# Mutating a nanobody against porphobilinogen deaminase

The target is porphobilinogen deaminase from Gammaproteobacteria, possibly a single domain of it: MPIGGYATLEGDELTLNALVGSLDGSQIIRASAKGHKQEAEQLGILVAEQLLAQGADKILAAVYNENVQ

The starting nanobody, numbered sequentially rather than by an antibody scheme: QVQLQESGGGLVQAGGSLRLSCAASGRLISYLTMGWFRQAPGKEREFVAAVDDSGGSTYYADSVKGRFTISRDNAKNTVFLQMNSLKPEDTAVYYCAGATAAEYILNARLVAYWGKGTQVTVSS

All structures and outcomes here come from a prediction model, and none has been measured.

## L28→Y + T33→A

What do the CDR1 mutations L28→Y + T33→A do to predicted binding?

It stays about the same, so the starting design remains the parent sequence. Binder L28 has no stable contact, and the larger tyrosine only grazes Q42 on the target's helix. Binder position 33 makes no lasting contact as either threonine or alanine.

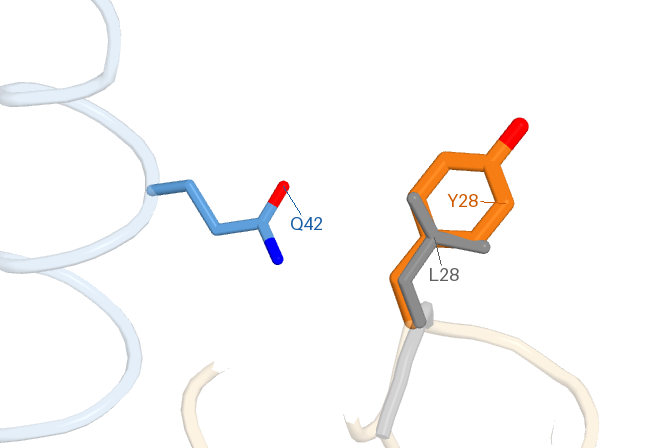
L28→Y beside target Q42, with the old side chain in gray, the new one in orange and target residues in blue. Dashes in these pictures mark polar contacts in a single prediction; only those that persist from model to model count as bonds in the text.

## L32→A + T33→S + L110→F

How does a variant with L32→A + T33→S in CDR1 and L110→F in CDR3 rank?

It ranks lower and is dropped. In the parent sequence, L32 rests against target L46, while L110 lies against target Q54 and hydrogen-bonds through its backbone to target Q50. Alanine may leave the hydrophobic L46 less covered, or phenylalanine may fit poorly by the glutamines, but the model cannot place this variant reliably enough to tell.

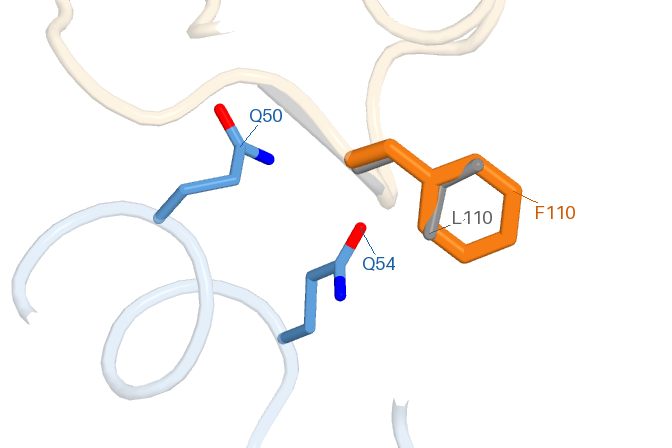
L110→F overlaid on the parent's pose, with target Q50 and Q54.

## D53→W + T100→A

Where does computed binding go with D53→W in CDR2 and T100→A in CDR3?

It holds roughly level, and neither mutation is kept. Tryptophan reaches target E13, K34 and G35, whereas aspartate has no stable partner. Alanine gives up threonine's side-chain hydrogen bonds to target Q50 and the S32 backbone, but still touches target A33, L46 and Q50 and keeps its backbone bond to Q50. Binder Y113 also picks up target L46. Gains and losses may cancel, or each may be small.

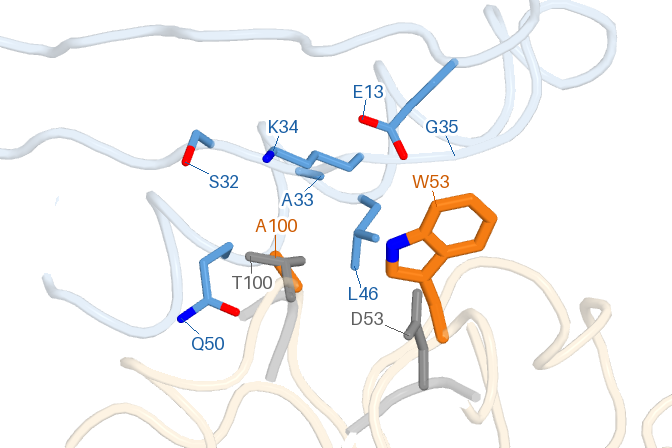
D53→W + T100→A with target E13, S32, A33, K34, G35, L46 and Q50.

## Y31→N + Y113→F

Is the nanobody more or less likely to bind with Y31→N in CDR1 and Y113→F in CDR3?

By the model it is about equally likely, so the parent sequence stands. Binder Y31 lies against target E39 and L46, while asparagine hydrogen-bonds to E39 and touches L43 and L46. Phenylalanine stays against target E49 but lacks the hydroxyl to hydrogen-bond with it, and binder R27 gains contact with target L46. The exchange appears to be an even one.

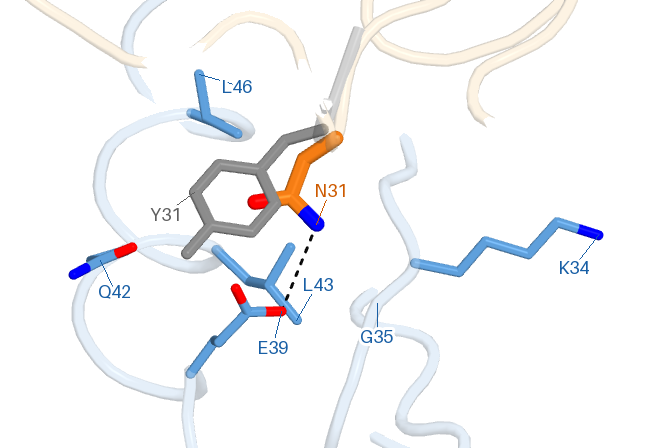
Y31→N among target residues including E39, L43 and L46.

## Y104→I + Y113→E

What follows from replacing two CDR3 tyrosines through Y104→I + Y113→E?

Predicted binding is weaker, and the variant is set aside. Binder Y104 spans target strand and helix, touching A31 and Q50 and hydrogen-bonding to the S32 backbone, which an isoleucine side chain cannot do. Glutamate at 113 would put a negative charge near target E49. Either could be responsible, and there is no dependable model of this complex.

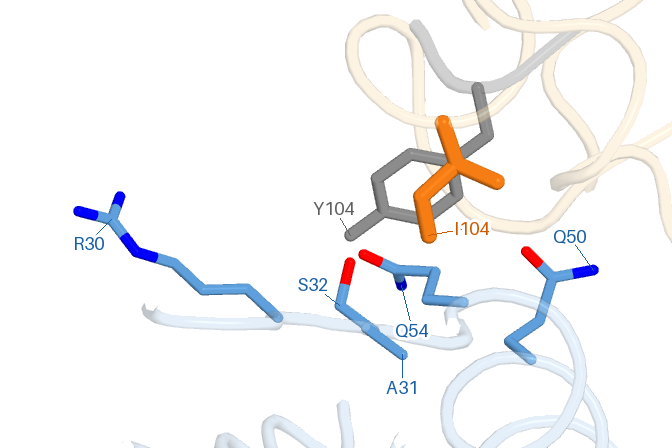
Y104→I with target R30, A31, S32, Q50 and Q54.

## T33→A + T100→A

How does T33→A + T100→A, in CDR1 and CDR3, compare with the parent sequence?

The two rank about the same, and the parent is retained. Binder position 33 again has no lasting contact. A100 keeps its contacts with target L46 and Q50 and its backbone bond to Q50. With no tryptophan at 53 to compensate this time, the result suggests that the hydroxyl of T100 contributes little.

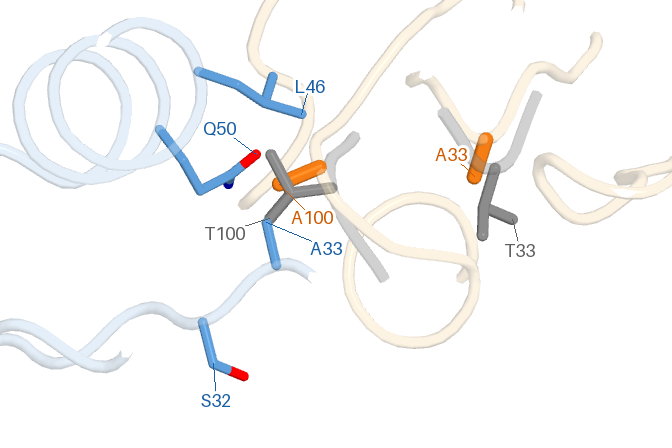
T33→A + T100→A with target S32, A33, L46 and Q50.

## L32→I + L110→R

Is L32→I in CDR1 with L110→R in CDR3 favorable or unfavorable?

The pair is computed to be favorable, and this variant becomes the parent sequence. Isoleucine covers target L46 as leucine does. Arginine preserves the backbone bond to target Q50 and the contact with Q54, and adds hydrogen bonds to target Q54 and the R30 backbone. A long side chain tipped with hydrogen-bond donors suits this polar spot, so R110 is the likelier cause, though it is not tested alone.

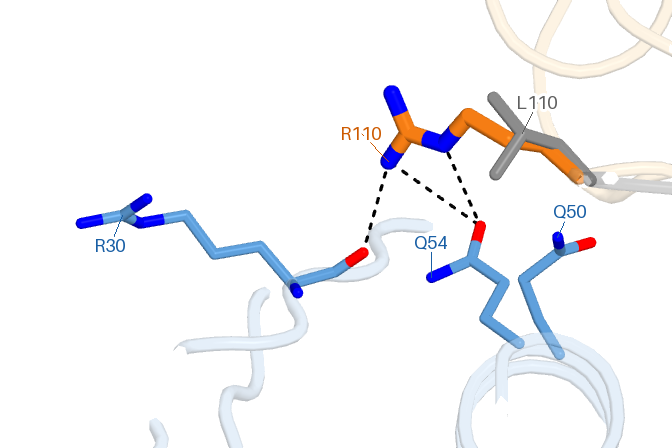
L110→R with target R30, Q50 and Q54.

## R27→G + L28→Y + Y31→R

What happens when CDR1 takes R27→G + L28→Y + Y31→R?

Computed binding goes down sharply, so the parent sequence is unchanged. In that parent, R27 forms a salt bridge with target E49 and touches L46, L28 brushes target Q42, and Y31 sits against target G35, E39 and L43. Changing all three, with a flexible glycine among them, may unsettle the loop in this background. The model finds no convincing arrangement, so the cause stays open.

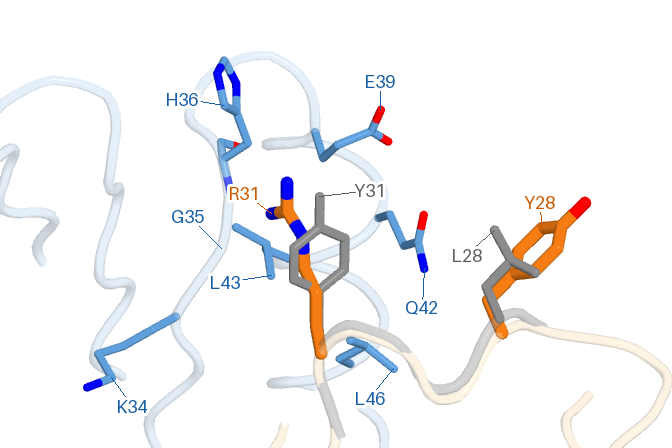
L28→Y + Y31→R overlaid on the parent's pose, near target G35, E39, Q42, L43 and L46.

## T100→I + Y104→I

Where does the CDR3 variant T100→I + Y104→I rank?

It ranks far lower and is discarded. Both original side chains hydrogen-bond to the backbone of target S32 and lean on Q50. Isoleucines would leave that stretch of strand without these polar partners, though the variant's placement is too uncertain to confirm it. Since alanine is tolerated at 100 in the starting design, the loss of Y104 or the extra bulk at 100 seems more to blame than the missing threonine hydroxyl.

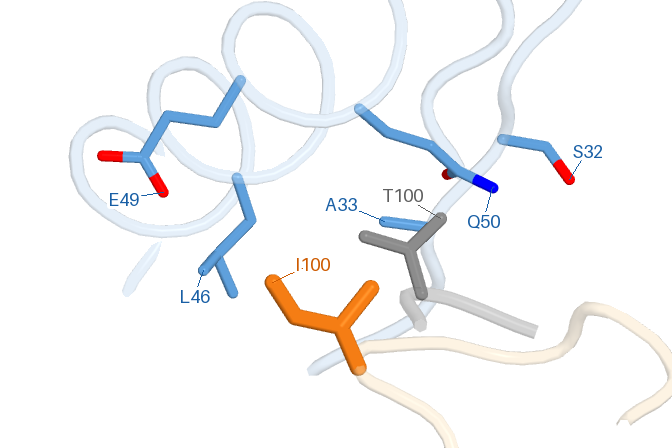
T100→I with target S32, A33, L46, E49 and Q50.

## I29→V + Y31→R

How does predicted binding respond to I29→V + Y31→R in CDR1?

Predicted binding is stronger, and both mutations enter the parent sequence. R31 stays against target G35 and forms a salt bridge with E39, giving that acidic residue a charged partner. Binder position 29 has no stable contact before or after, yet R27 now hydrogen-bonds to target Q42 and touches Q42 and I45. The loop seems to settle differently, so valine may contribute indirectly.

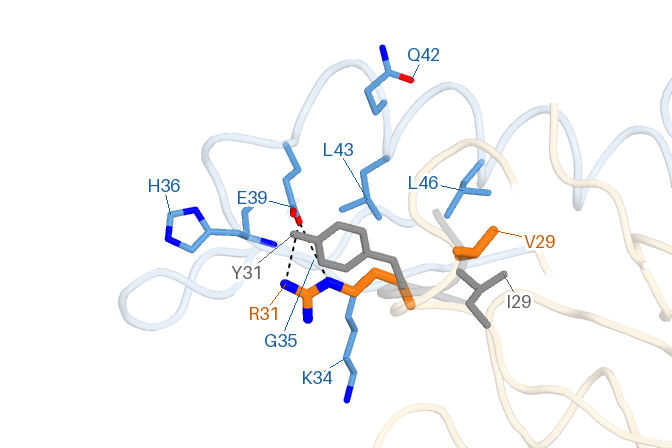
I29→V + Y31→R among target residues including G35, E39, Q42 and L43.

## L28→Y + D53→W + A101→D

What is the effect of L28→Y + D53→W + A101→D, one mutation in each CDR?

Computed binding hardly moves, and none is carried forward. Binder L28 by now lies against target E39, Q42, L43 and L46; tyrosine does too, and adds a hydrogen bond to the target's H36 backbone. W53 and D101, at positions with no stable contact in the parent, only skim target E13 and S32 respectively. Meanwhile binder R31 loses its salt bridge to target E39 and R27 leaves target L46, which may offset the new bond.

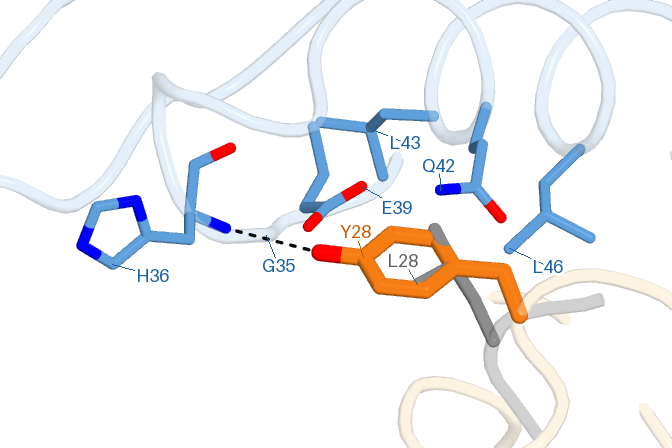
L28→Y with target G35, H36, E39, Q42, L43 and L46.

## R27→L + A99→H

How likely is binding with R27→L in CDR1 and A99→H in CDR3?

By the model, this variant is much less likely to bind than the parent sequence, which stays. Leucine cannot reproduce the hydrogen bond from R27 to target Q42. Binder A99 only just reaches target Q50, and a histidine there may crowd the interface or the base of CDR3. Both ideas are tentative, as no trustworthy complex emerges.

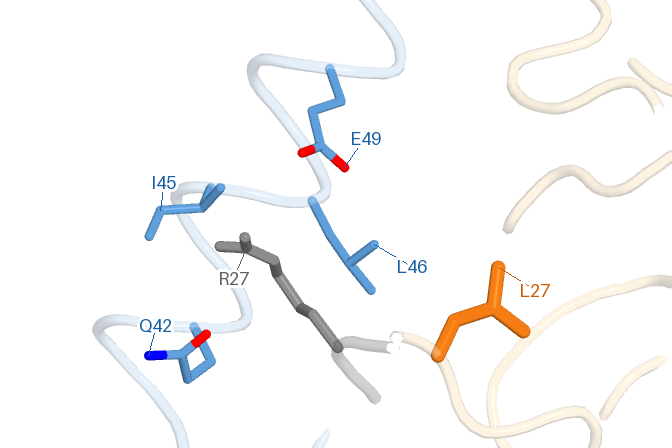
R27→L overlaid on the parent's pose, with target Q42, I45, L46 and E49.

## R31→K + Y104→N

What does the model make of R31→K in CDR1 with Y104→N in CDR3?

The combination is computed to be strongly unfavorable and is not kept. Lysine retains the charge that R31 offers target E39, though with fewer hydrogen-bonding options. Asparagine is probably too short to span target A31, S32 and Q50 as Y104 does. The tyrosine is the stronger suspect, but without a reliable structure lysine cannot be cleared.

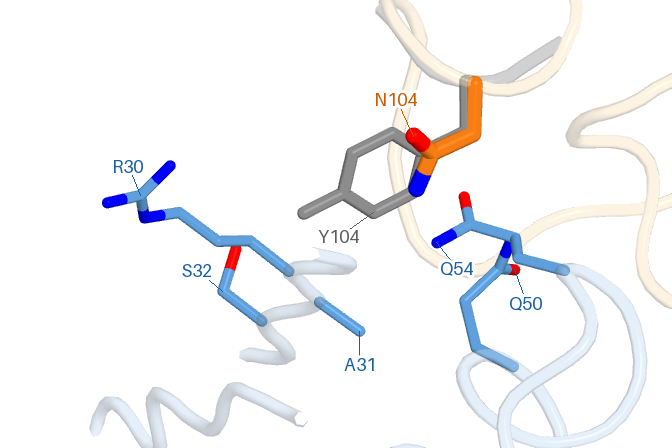
Y104→N with target R30, A31, S32, Q50 and Q54.

## R27→G + L28→Y + D53→W

How does the nanobody fare with R27→G + L28→Y in CDR1 and D53→W in CDR2?

It ranks higher and becomes the parent sequence. Glycine gives up arginine's contacts with target Q42, I45 and L46. Y28 keeps leucine's contacts with target E39, Q42, L43 and L46, adds G35 and hydrogen-bonds to the H36 backbone, while W53 merely grazes target E13. Binder R31 switches its salt bridge from target E39 to E13, and also lies along target K34 and bonds to its backbone. Binder Y104 loses its bond to the side chain of target S32 but keeps the one to the backbone.

Since L28→Y + D53→W is neutral alongside A101→D, glycine may help the loop settle, or D101 may mask a gain. R27→G + L28→Y + Y31→R ranks far lower without V29 and W53, so the effect of these mutations depends on the surrounding sequence.

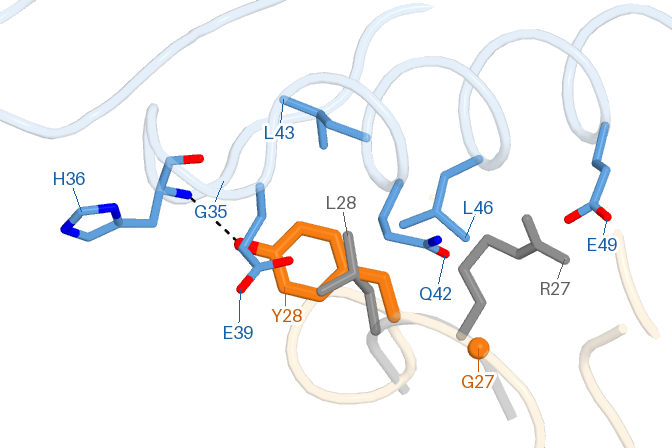
R27→G + L28→Y with target G35, H36, E39, Q42, L43, L46 and E49.

## Y28→H + R110→S + Y113→T

What becomes of computed binding with Y28→H in CDR1 and R110→S + Y113→T in CDR3?

It goes down steeply, and the parent sequence is kept. Histidine would probably cover less of the patch around target L43 and L46. Serine lacks arginine's reach toward target R30 and Q54, and threonine may fall short of target E49. The model cannot settle on a complex, so these possible losses cannot be separated.

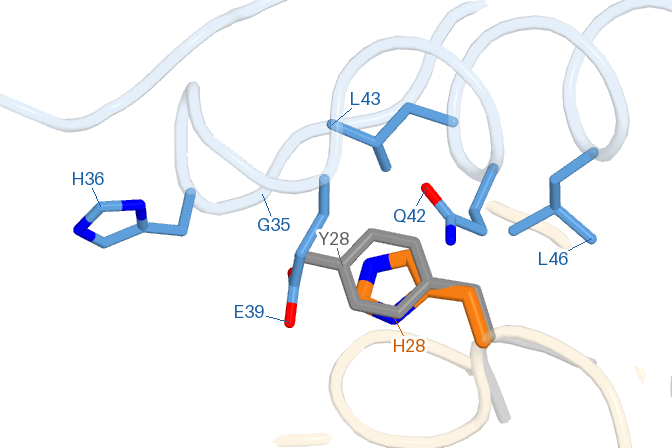
Y28→H with target G35, H36, E39, Q42, L43 and L46.

## W53→V + A99→I

How does W53→V in CDR2 with A99→I in CDR3 change the prediction?

Predicted binding is much weaker, and the variant is dropped. W53 and A99 make only glancing contact with target E13 and Q50 respectively, and the variant has no reliable placement, so contacts do not explain the result. Both variants that enlarge position 99 rank far lower, which hints that there is little room there, though each carries another mutation.

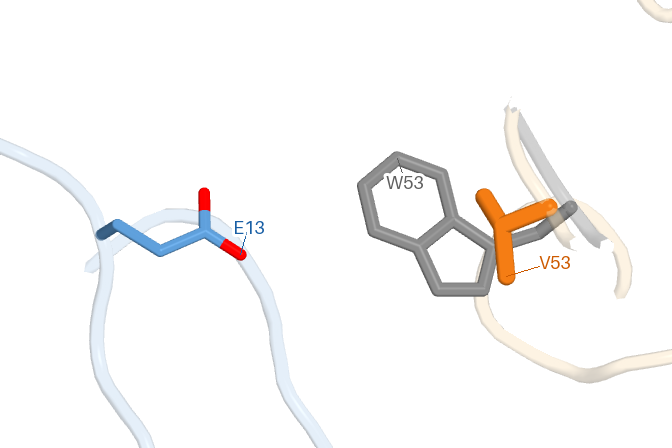
W53→V overlaid on the parent's pose, with target E13.

## The final design and what the target wants

The best design carries R27→G + L28→Y + I29→V + Y31→R + L32→I + D53→W + L110→R: QVQLQESGGGLVQAGGSLRLSCAASGGYVSRITMGWFRQAPGKEREFVAAVDWSGGSTYYADSVKGRFTISRDNAKNTVFLQMNSLKPEDTAVYYCAGATAAEYILNARRVAYWGKGTQVTVSS

It ranks far higher than the starting design, and its interface is predicted with moderate confidence.

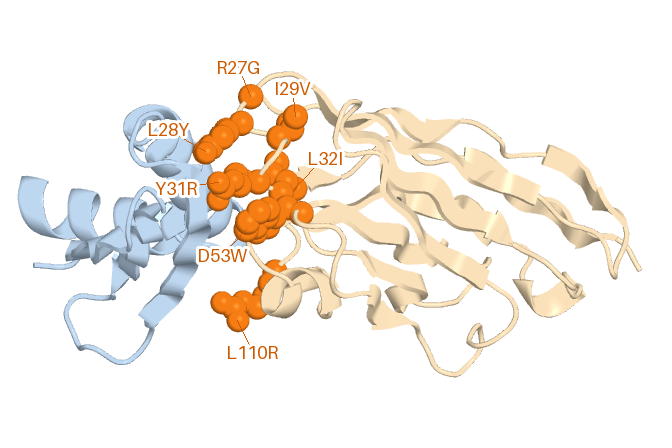
The whole final complex, with the target in pale blue, the binder in pale orange and side chains that differ from the start as orange spheres.

In CDR1, the predictions favor covering the target's helix leucines: tyrosine at 28 over L43 and L46, with a hydrogen bond to the H36 backbone, and a branched hydrophobic residue at 32 against L46. They also favor arginine at 31, within reach of target E13 or E39. These choices come with G27, V29 and W53, which make little direct contact but may shape the loops.

In CDR3, the predictions favor surrounding target Q50 with a small residue at 100, alanine at 112, tyrosine at 104 bonded to the target's S32 backbone, and arginine at 110 reaching target R30 and Q54. An aromatic residue at 113 suits the surface at target E49, and its hydroxyl appears optional.

The predictions disfavor variants that replace Y104, enlarge position 99 or remove the ring at 113, although each of those mutations is seen only in combination with others.